# Substitutions at a Nanobody Interface with a Vagococcus DNA Topoisomerase

The target is a DNA topoisomerase from Vagococcus; the chain used here may be just one domain of it.

Target sequence: MTKINFPKGAERYFINHNRWEAVKVMKTLYQSGYRWIARDYESESLMLYNLKPKKYMDISSWGYRESDYNNSMMAESIKNTDITEIRWKNQQPTDLGQFIKDNEVEESEWKRTRI

The binder is a nanobody, numbered here sequentially along its chain.

Starting nanobody: QVQLVESGGGLVQAGGSLRLSCAASGRTSDINAVGWFRQAQGKEREFVATIFWRGDRTYYTNSVKGRFTISRDDATNTVYLQMNSLKPEDTAIYYCAASVNRGYVVPNSKKYYDYWGQGTQVTVSS

In silico complex, binder last:
Amino acid sequence: MTKINFPKGAERYFINHNRWEAVKVMKTLYQSGYRWIARDYESESLMLYNLKPKKYMDISSWGYRESDYNNSMMAESIKNTDITEIRWKNQQPTDLGQFIKDNEVEESEWKRTRI
Amino acid sequence: QVQLVESGGGLVQAGGSLRLSCAASGRTSDINAVGWFRQAQGKEREFVATIFWRGDRTYYTNSVKGRFTISRDDATNTVYLQMNSLKPEDTAIYYCAASVNRGYVVPNSKKYYDYWGQGTQVTVSS
């Protein structure tokens, strides 16, 4: 048996997104309140946060500070391997709004230029 | 409510292997992540590994990376910790923990895990 079953609605977490597919998801998540993006050590996924995450060296992962516990914490992920400028060695998480702006193709322009 | 039951602990010689199981029951559809923590005698409970339901993302503390593998079986709501190349310093009570109703769990913070099992003893002799 080799069929891989995904939980309903989970394909975004298991199917790799190219840069433009990932930015489309980022725009949706930005409207939902996400503001920060980072990549854990050797991770094939981008992690998105509504509050600024901290870098935890002991587990090679970004995550929320304990002082942010129990509030409106949100986190999501996008499987992506071609956005290499968001990487573990970055000392700060990436501002999601600025990243979208720097990488966005306008939806109307995108539709006119699709092949 | 979620209930967690660990099993698979025991005595093993250094260099050996054990597979821990964490069977989840109750409102398991709410589970966002399951993690393993351990507590050696006289020490604080420390993070070992976590697996998230969304994306199958896994995280390990540095001292077990490459030796331990966390996995899950969705059909049985069971999470496994395969522990290979065991060392005496891995001796501890191993607890599984589950996070529910949260968008993201900080993998290494026990404060974000809502339910805990009773623990299973792992003893590694030299």
């Amino acid at each position: 048996m080799t069929k891989i079953n995904f939980p309903k609605g989970a394909e975004r977490y298991f199917i790799n997104h190219n840069r433009w597919e990932a930015v489309k998801v980022m725009k949706t998540l930005y409207q939902s309140g996400y503001r920060w993006i980072a990549r854990d050590y050797e991770s094939e996924s981008l992690m998105l946060y509504n509050l600024k995450p901290k870098k935890y060296m002991d587990i090679s992962s970004w995550g929320y500070r304990e002082s942010d516990y129990n509030n409106s914490m949100m986190a999501e992920s996008i499987k992506n391997t071609d956005i290499t400028e968001i990487r573990w060695k970055n000392q700060q998480p990436t501002d999601l709004g600025q990243f979208i702006k720097d990488n966005e193709v306008e939806e109307s322009e995108w539709k006119r230029t699709r092949i | 409510q979620v209930q967690l039951v660990e099993s698979g602990g025991g005595l093993v010689q250094a260099g050996g292997s054990l597979r821990l199981s964490c069977a989840a029951s109750g409102r398991t559809s709410d589970i966002n992540a399951v993690g393993w923590f351990r507590q050696a005698q006289g020490k604080e409970r420390e993070f070992v590994a976590t697996i998230f339901w969304r994306g199958d993302r896994t995280y390990y503390t540095n001292s077990v990376k490459g030796r331990f593998t966390i996995s899950r079986d969705d059909a049985t709501n069971t999470v496994y910790l395969q522990m290979n190349s065991l060392k005496p310093e891995d001796t501890a009570i191993y607890y599984c923990a589950a996070s529910v109703n949260r968008g993201y769990v900080v993998p290494n913070s026990k404060k974000y895990y809502d339910y805990w099992g009773q623990g299973t003893q792992v003893t590694v002799s030299s």

Every structure and every binding outcome below was computed; nothing was measured in the laboratory.

## D56K and P107L

The first candidate changed two loops of the nanobody. D56K, in CDR2, replaced an acidic side chain with a basic one, and P107L, in CDR3, replaced a rigid proline with a flexible, greasy leucine. The starting design had no reliable modelled pose, so the contacts of Asp56 and Pro107 could not be read.

D56K with P107L versus the parent, on predicted binding: advantage to the parent, by a plain margin. The candidate had no trustworthy pose either, so the contacts offer no explanation. The starting design remained the parent.

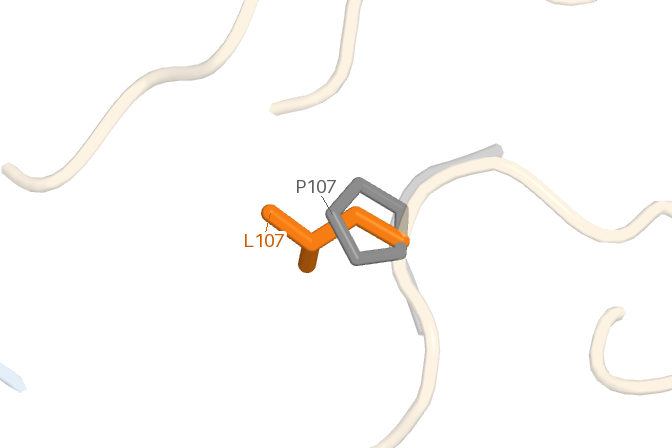
P107L close-up with the old side chain in gray and the new one in orange, the old binder laid onto the new pose; target residues would be blue, but none is close enough to be drawn. Here and below, any dashes link polar atoms that lie close in one sampled model; the discussion ignores those that don't recur across predictions.

## G55M and N108Q

The next candidate paired G55M in CDR2 with N108Q in CDR3. Glycine has no side chain to offer a partner, while methionine is long and nonpolar. Glutamine keeps asparagine's amide but reaches further. The old residues' contacts were again unreadable.

A note on G55M with N108Q: predicted binding went up, and by a large amount. A confident pose now appeared. Met55 lay against the target's Tyr13, Met47, Ala75 and Glu76, while Gln108 sat against Tyr56 and Ile59. Longer side chains probably gave both loops more surface to bury, though the pair cannot be separated. Both substitutions were carried forward in the new parent.

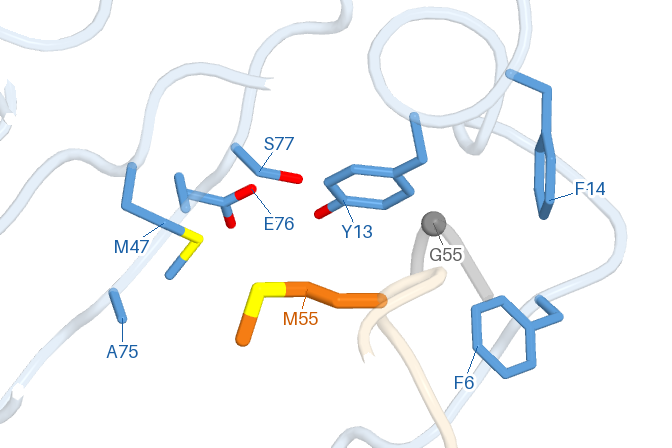
G55M close-up, with target residues including Tyr13, Phe14, Met47, Ala75 and Glu76.

## S29T and Y59E

This candidate combined S29T in CDR1 with Y59E in CDR2. In the parent, Ser29 had no lasting contact with the target, whereas Tyr59 rested against the target's Ser61. Threonine is a modest change from serine; glutamate swaps a large aromatic ring for a negative charge.

As a variant of the parent, S29T with Y59E was predicted to be a much weaker binder of the target. The reliable pose disappeared, leaving no new contacts to read. A likely factor is the loss of Tyr59's mostly nonpolar bulk in favor of a charged group, but S29T was not tested separately. The parent stayed as it was.

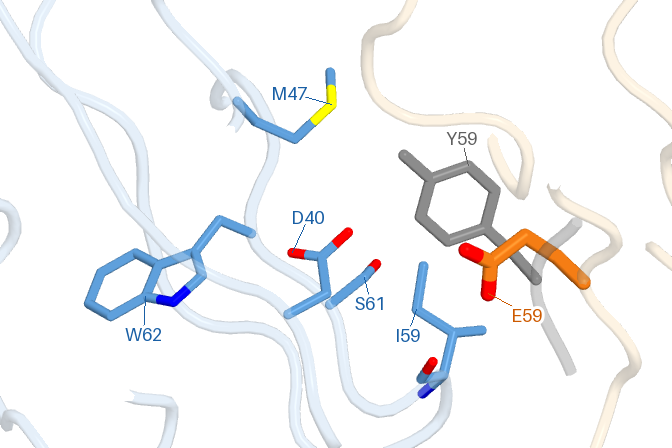
Y59E close-up, with target residues Asp40, Met47, Ile59, Ser61 and Trp62.

## R57N and K111Y

Here two basic residues were replaced: R57N in CDR2 and K111Y in CDR3. The parent's Arg57 formed a salt bridge with the target's Asp40 and lay along Met47. Its Lys111 sat against Glu66.

I'd call R57N with K111Y a clear loser for predicted binding, with a large drop. No dependable pose remained. Asparagine is smaller than arginine and carries no charge, so it probably had less to offer both Asp40 and Met47. K111Y also removed a positive charge beside an acidic residue, and the two effects cannot be told apart. Neither substitution was kept.

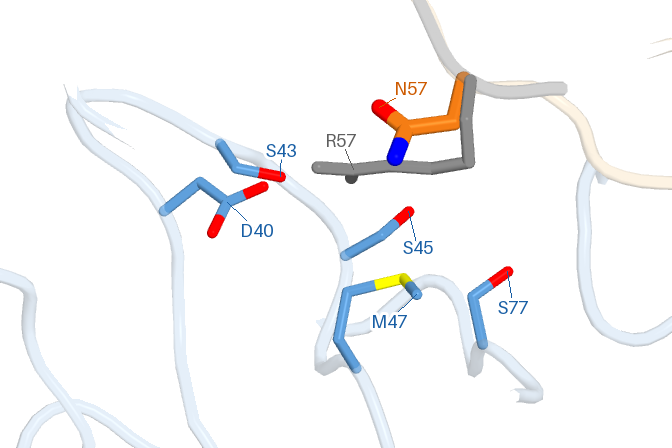
R57N close-up, the variant laid onto the earlier design's pose, with target residues Asp40, Ser43, Ser45, Met47 and Ser77.

## S109N

This candidate carried one substitution, S109N in CDR3. The parent's Ser109 formed a hydrogen bond with the target's Glu66. Asparagine is larger but still polar.

S109N versus the parent, on predicted binding: advantage to the parent, by a plain margin. Asn109 had no lasting contact with the target in the new model. Since asparagine can also form hydrogen bonds, simple side-chain chemistry does not explain why the link to Glu66 was lost. Ser109 stayed in the parent.

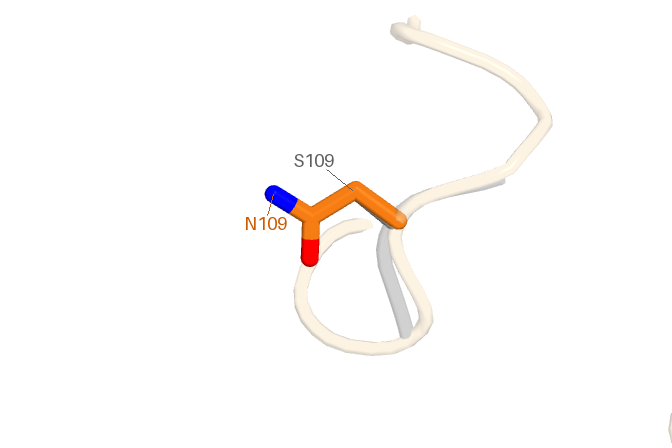
S109N close-up, the old binder laid onto the new pose; no target residue is close enough to be drawn.

## F52Y and Y59L

Both substitutions in this candidate fell in CDR2. F52Y added a hydroxyl to a ring that had no lasting contact with the target. Y59L replaced the tyrosine resting against the target's Ser61 with a smaller, fully nonpolar side chain.

A note on F52Y with Y59L: predicted binding stayed about where it was. Tyr52 still made no lasting contact, and Leu59 only grazed Asp40 and Ser61. The pose also shifted. The binder's Asp56 gained a salt bridge with the target's Lys79, Arg57 a hydrogen bond to the backbone of Trp62, and Arg102 one to the backbone of Asn71 in place of its bond to Tyr69. These gains may have offset the weaker contact at position 59. With no clear advantage, the parent was retained.

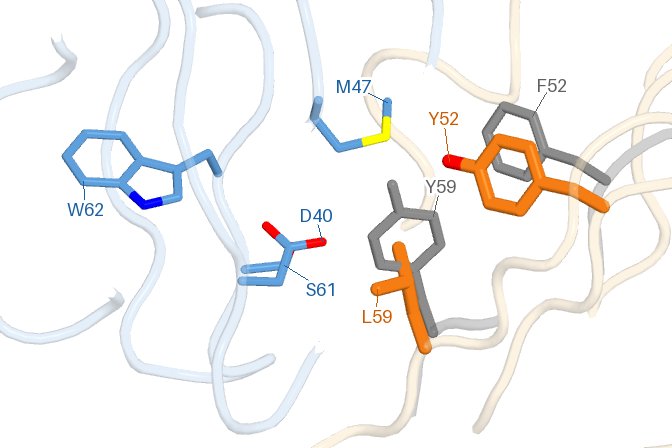
Y59L and F52Y close-up, with target residues Asp40, Met47, Ser61 and Trp62.

## N32F and Y104H

N32F put an aromatic ring in CDR1, where Asn32 had no lasting target contact. Y104H changed CDR3, where the parent's Tyr104 lay against the target's Tyr64 and Ala75.

As a variant of the parent, N32F with Y104H was predicted to be a far weaker binder of the target. The model lost its confident pose. Histidine is smaller and more polar than tyrosine, so it may have suited the surface around Tyr64 and Ala75 less well, though N32F may also have contributed. The parent was unchanged.

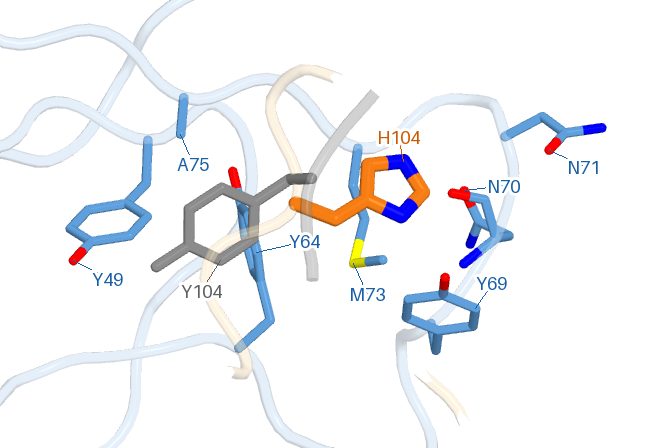
Y104H close-up, with target residues including Tyr49, Tyr64, Tyr69, Met73 and Ala75.

## R54L and Y104R

R54L removed a charged CDR2 side chain that had been busy in the parent: Arg54 formed a salt bridge with the target's Glu76 and hydrogen bonds to Tyr13 and to the backbone of Ala75. Y104R replaced the CDR3 tyrosine beside Tyr64 and Ala75 with a long, positively charged side chain.

I'd call R54L with Y104R a loser for predicted binding, again by a large margin. No reliable pose survived. Leucine cannot replace arginine's salt bridge or hydrogen bonds, and arginine lacks tyrosine's aromatic ring; either loss could have mattered. The parent kept Arg54 and Tyr104.

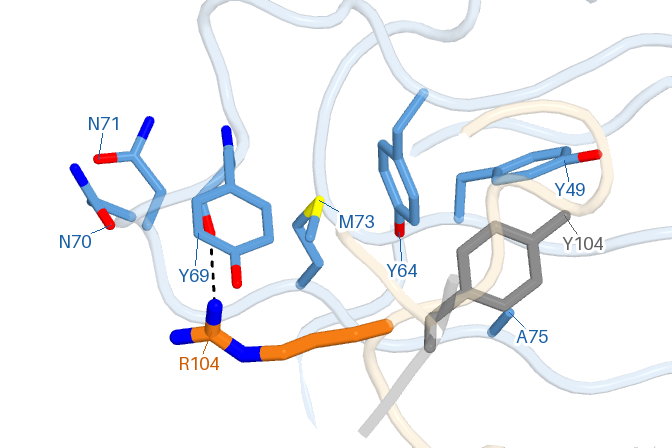
Y104R close-up, with target residues including Tyr49, Tyr64, Tyr69, Met73 and Ala75.

## R57Y

This candidate returned to CDR2 with R57Y alone. The parent's Arg57 still had its salt bridge with the target's Asp40 and its contact with Met47. Tyrosine gives up the positive charge for an aromatic ring with a hydroxyl.

R57Y versus the parent, on predicted binding: advantage to the variant, and a large one. Tyr57 formed hydrogen bonds with Asp40 and Ser43 while keeping its contact with Met47. Tyrosine probably suits this mixed patch because it is both polar and broadly nonpolar. R57Y joined G55M and N108Q in the new parent.

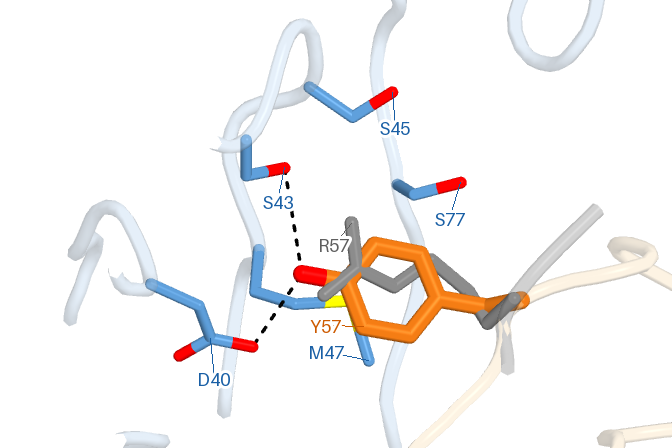
R57Y close-up, with target residues Asp40, Ser43, Ser45, Met47 and Ser77.

## D56Q and S109N

D56Q replaced a negative charge in CDR2 with a neutral amide; the parent's Asp56 lay against the target's Phe14. S109N came back in CDR3, where Ser109 was hydrogen-bonded to Glu66.

A note on D56Q with S109N: predicted binding went up, by a plain margin. Gln56 still lay against Phe14, and this time Asn109 kept the hydrogen bond to Glu66. Elsewhere, the backbones of the binder's Gly103 and the target's Asn71 became hydrogen-bonded, while Met55 lost contact with Met47. Because the edited positions kept the same partners, the contacts do not clearly explain the gain. Both substitutions entered the new parent.

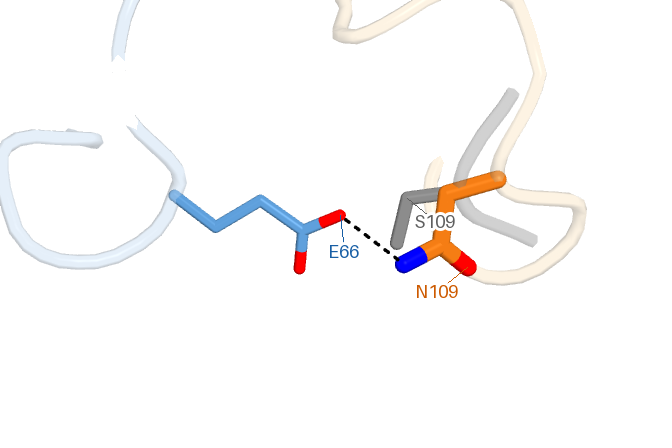
S109N close-up, with target residue Glu66.

## Y59H

Y59H tested CDR2 position 59 by itself. The parent's Tyr59 rested against the target's Ser61. Histidine retains an aromatic ring, but a smaller and more polar one.

As a variant of the parent, Y59H was predicted to be a much weaker binder of the target. The confident pose was lost, so no replacement contacts could be read. The added polarity and reduced bulk are the likeliest culprits. Tyr59 stayed.

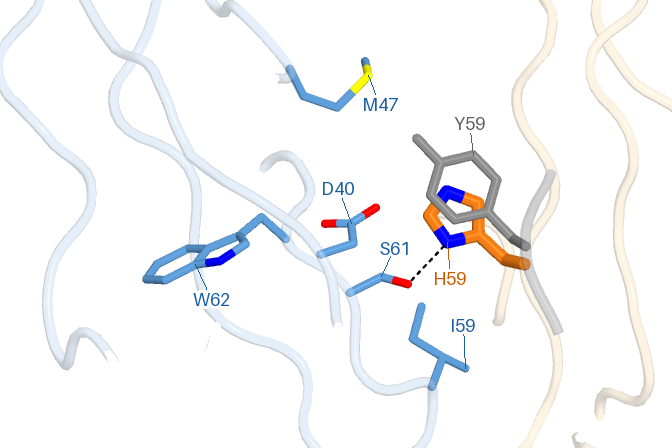
Y59H close-up, with target residues Asp40, Met47, Ile59, Ser61 and Trp62.

## Y104S and V106A

This candidate trimmed two CDR3 side chains. The parent's Tyr104 now lay against the target's Tyr64, Tyr69, Met73 and Ala75, and its backbone was hydrogen-bonded to Tyr69 and to the backbone of Met73. Val106 sat against Tyr56 and Glu66.

I'd call Y104S with V106A a loser for predicted binding, by a large margin. No trustworthy pose remained. Serine and alanine are both smaller than the residues they replaced, so lost contact surface is a reasonable inference, without assigning blame to either one. The parent was left alone.

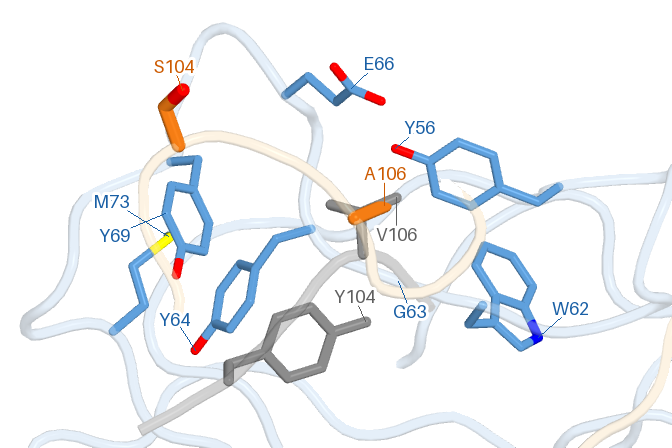
Y104S and V106A close-up, the variant laid onto the earlier design's pose, with target residues including Tyr56, Tyr64, Glu66, Tyr69 and Met73.

## Y57F and Y112N

Y57F took only the hydroxyl from the CDR2 tyrosine that was hydrogen-bonded to the target's Asp40 and Ser43 and lay against Ser45 and Met47. Y112N replaced a CDR3 tyrosine resting against Tyr69.

Y57F with Y112N versus the parent, on predicted binding: a large advantage to the parent. Phe57 touched Met47, Glu76 and Ser77, without the former hydrogen bonds, and Asn112 made only slight contact with Glu66 and Tyr69. The binder's Asn62 gained a hydrogen bond to the backbone of Asp58, but hydrogen bonds from Arg54 to Tyr13, Gly103 to Asn71 and the Tyr104 backbone to Tyr69 were lost. Phenylalanine's missing hydroxyl probably contributed, as may the smaller Asn112. Neither change was adopted.

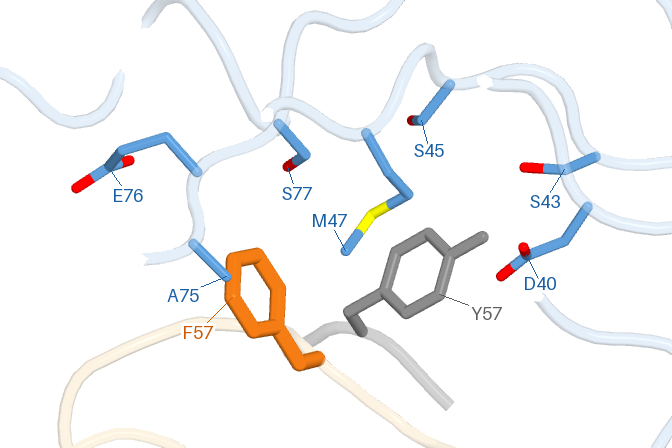
Y57F close-up, with target residues including Asp40, Ser43, Ser45, Met47 and Glu76.

## Y57T and P107I

Y57T kept a hydroxyl in CDR2 but gave up the aromatic ring that had reached Asp40, Ser43, Ser45 and Met47 on the target. P107I changed a CDR3 proline resting against Ile59.

A note on Y57T with P107I: predicted binding went down, and by a lot. Thr57 merely brushed Met47 and Ser77, while Ile107 still met Ile59. Met55 regained Met47, but the hydrogen bonds from Gly103 to Asn71 and from the Tyr104 backbone to Tyr69 disappeared. Threonine is probably too small to replace tyrosine here, though P107I was not isolated. The parent continued unchanged.

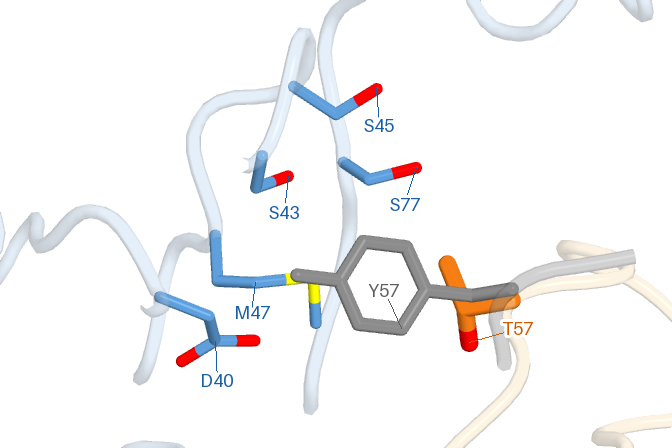
Y57T close-up, with target residues Asp40, Ser43, Ser45, Met47 and Ser77.

## G103N

G103N gave a CDR3 glycine a polar side chain. In the parent, Gly103 and the target's Asn71 were hydrogen-bonded backbone to backbone.

As a variant of the parent, G103N was predicted to be about equally effective at binding the target. Asn103 formed one hydrogen bond to Asn71 through its own backbone and another from its side chain to Asn71's backbone. Meanwhile, the backbone bond between Tyr104 and Met73 was lost. That exchange may explain the tie. Gly103 was retained.

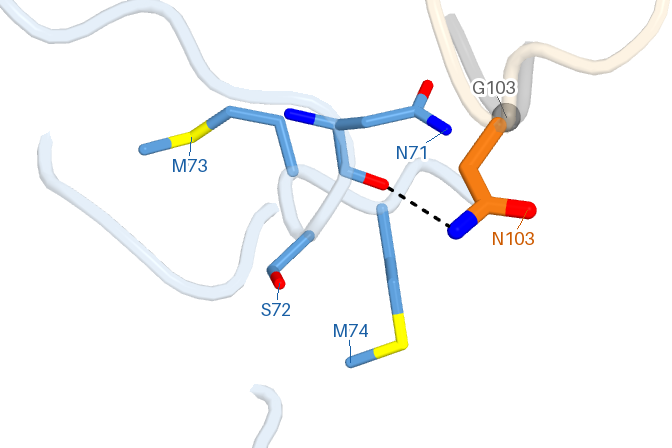
G103N close-up, with target residues Asn71, Ser72, Met73 and Met74.

## Q108Y

Q108Y replaced a flexible amide in CDR3 with a bulky aromatic side chain. The parent's Gln108 lay against the target's Tyr56 and Ile59.

I'd call Q108Y a loser for predicted binding, with a large drop. Tyr108 kept both neighbors and even added a hydrogen bond to Tyr56, and Asn62 gained one to the backbone of Asp58. However, Gly103 lost its bond to Asn71, the Tyr104 backbone its bond to Tyr69, and Val106 its contact with Glu66. The larger ring may have disturbed the rest of the loop. Gln108 stayed in the parent.

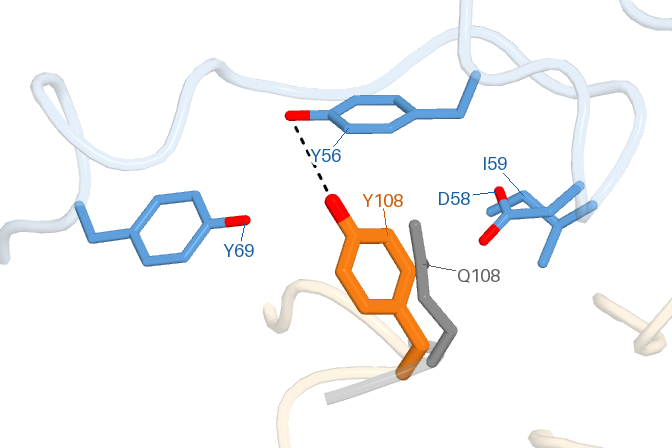
Q108Y close-up, with target residues Tyr56, Asp58, Ile59 and Tyr69.

## Y104T and N109Y

Y104T shrank the CDR3 tyrosine that lay among the target's Tyr64, Tyr69, Met73 and Ala75 and made backbone hydrogen bonds with Tyr69 and Met73. N109Y replaced the asparagine hydrogen-bonded to Glu66 with a large aromatic residue.

Y104T with N109Y versus the parent, on predicted binding: advantage to the parent, by a large margin. Thr104 kept only Tyr64, and Tyr109 lay against Glu66 without the hydrogen bond. The pose shifted, and Gly103 lost its link to Asn71. Threonine's smaller surface is a plausible cause, but N109Y changed too. The parent held.

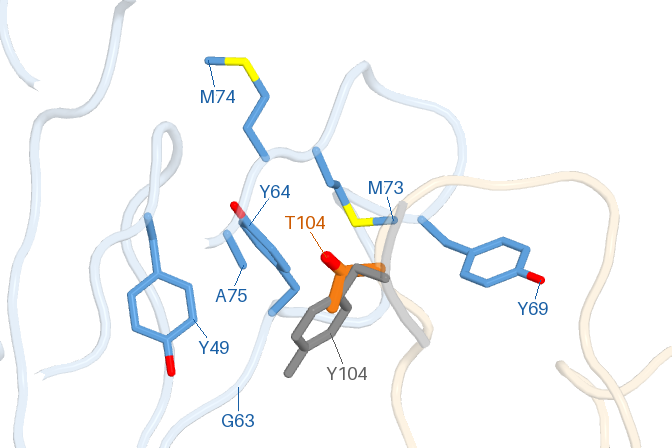
Y104T close-up, with target residues including Tyr64, Tyr69, Met73, Met74 and Ala75.

## The best design

The best design was therefore the parent formed by D56Q with S109N, which also carries G55M, R57Y and N108Q. It was predicted to bind far better than the starting nanobody.

Final nanobody: QVQLVESGGGLVQAGGSLRLSCAASGRTSDINAVGWFRQAQGKEREFVATIFWRMQYTYYTNSVKGRFTISRDDATNTVYLQMNSLKPEDTAIYYCAASVNRGYVVPQNKKYYDYWGQGTQVTVSS

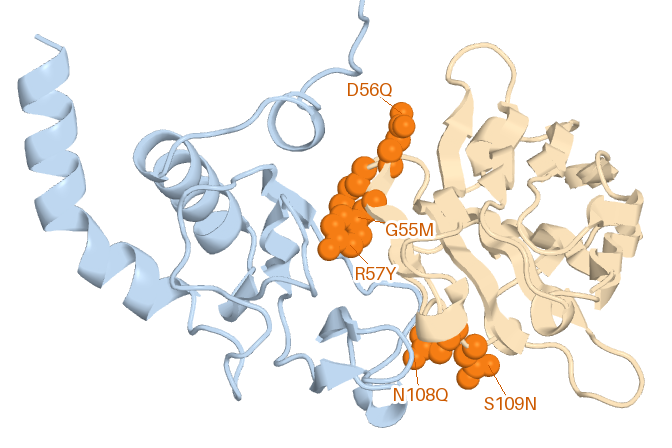
The whole final complex, with the target in pale blue, the binder in pale orange and the side chains that differ from the start as orange spheres.

## What this target wants from a binder

The predictions favor a CDR2 that mixes nonpolar reach with well-placed polarity. Position 57 gives the clearest lesson: tyrosine alone beat arginine, pairing hydrogen bonds to Asp40 and Ser43 with contact on Met47. Phenylalanine and threonine did worse, though each came with a second change. Position 59 favors tyrosine; histidine alone was costly, glutamate failed in a pair, and leucine was tolerated alongside F52Y. Methionine at 55 suits the surface around Tyr13 and Ala75, and arginine at 54 can pair with Glu76, but neither was tested alone.

In CDR3, the predictions favor a large aromatic residue at 104, set among Tyr64, Tyr69, Met73 and Ala75. Histidine, arginine, serine and threonine all accompanied large losses, always with a partner substitution. Glutamine at 108 is preferable to tyrosine, a comparison made in isolation. Near Glu66, lysine at 111 and a small polar residue at 109 look suitable, although asparagine at 109 fared differently in different parents. Position 103 accepted either glycine or asparagine.

What to avoid, on these predictions, is adding charge or polarity at 59, shrinking the side chain at 104, or adding bulk at 108, even when a new contact seems to come with it.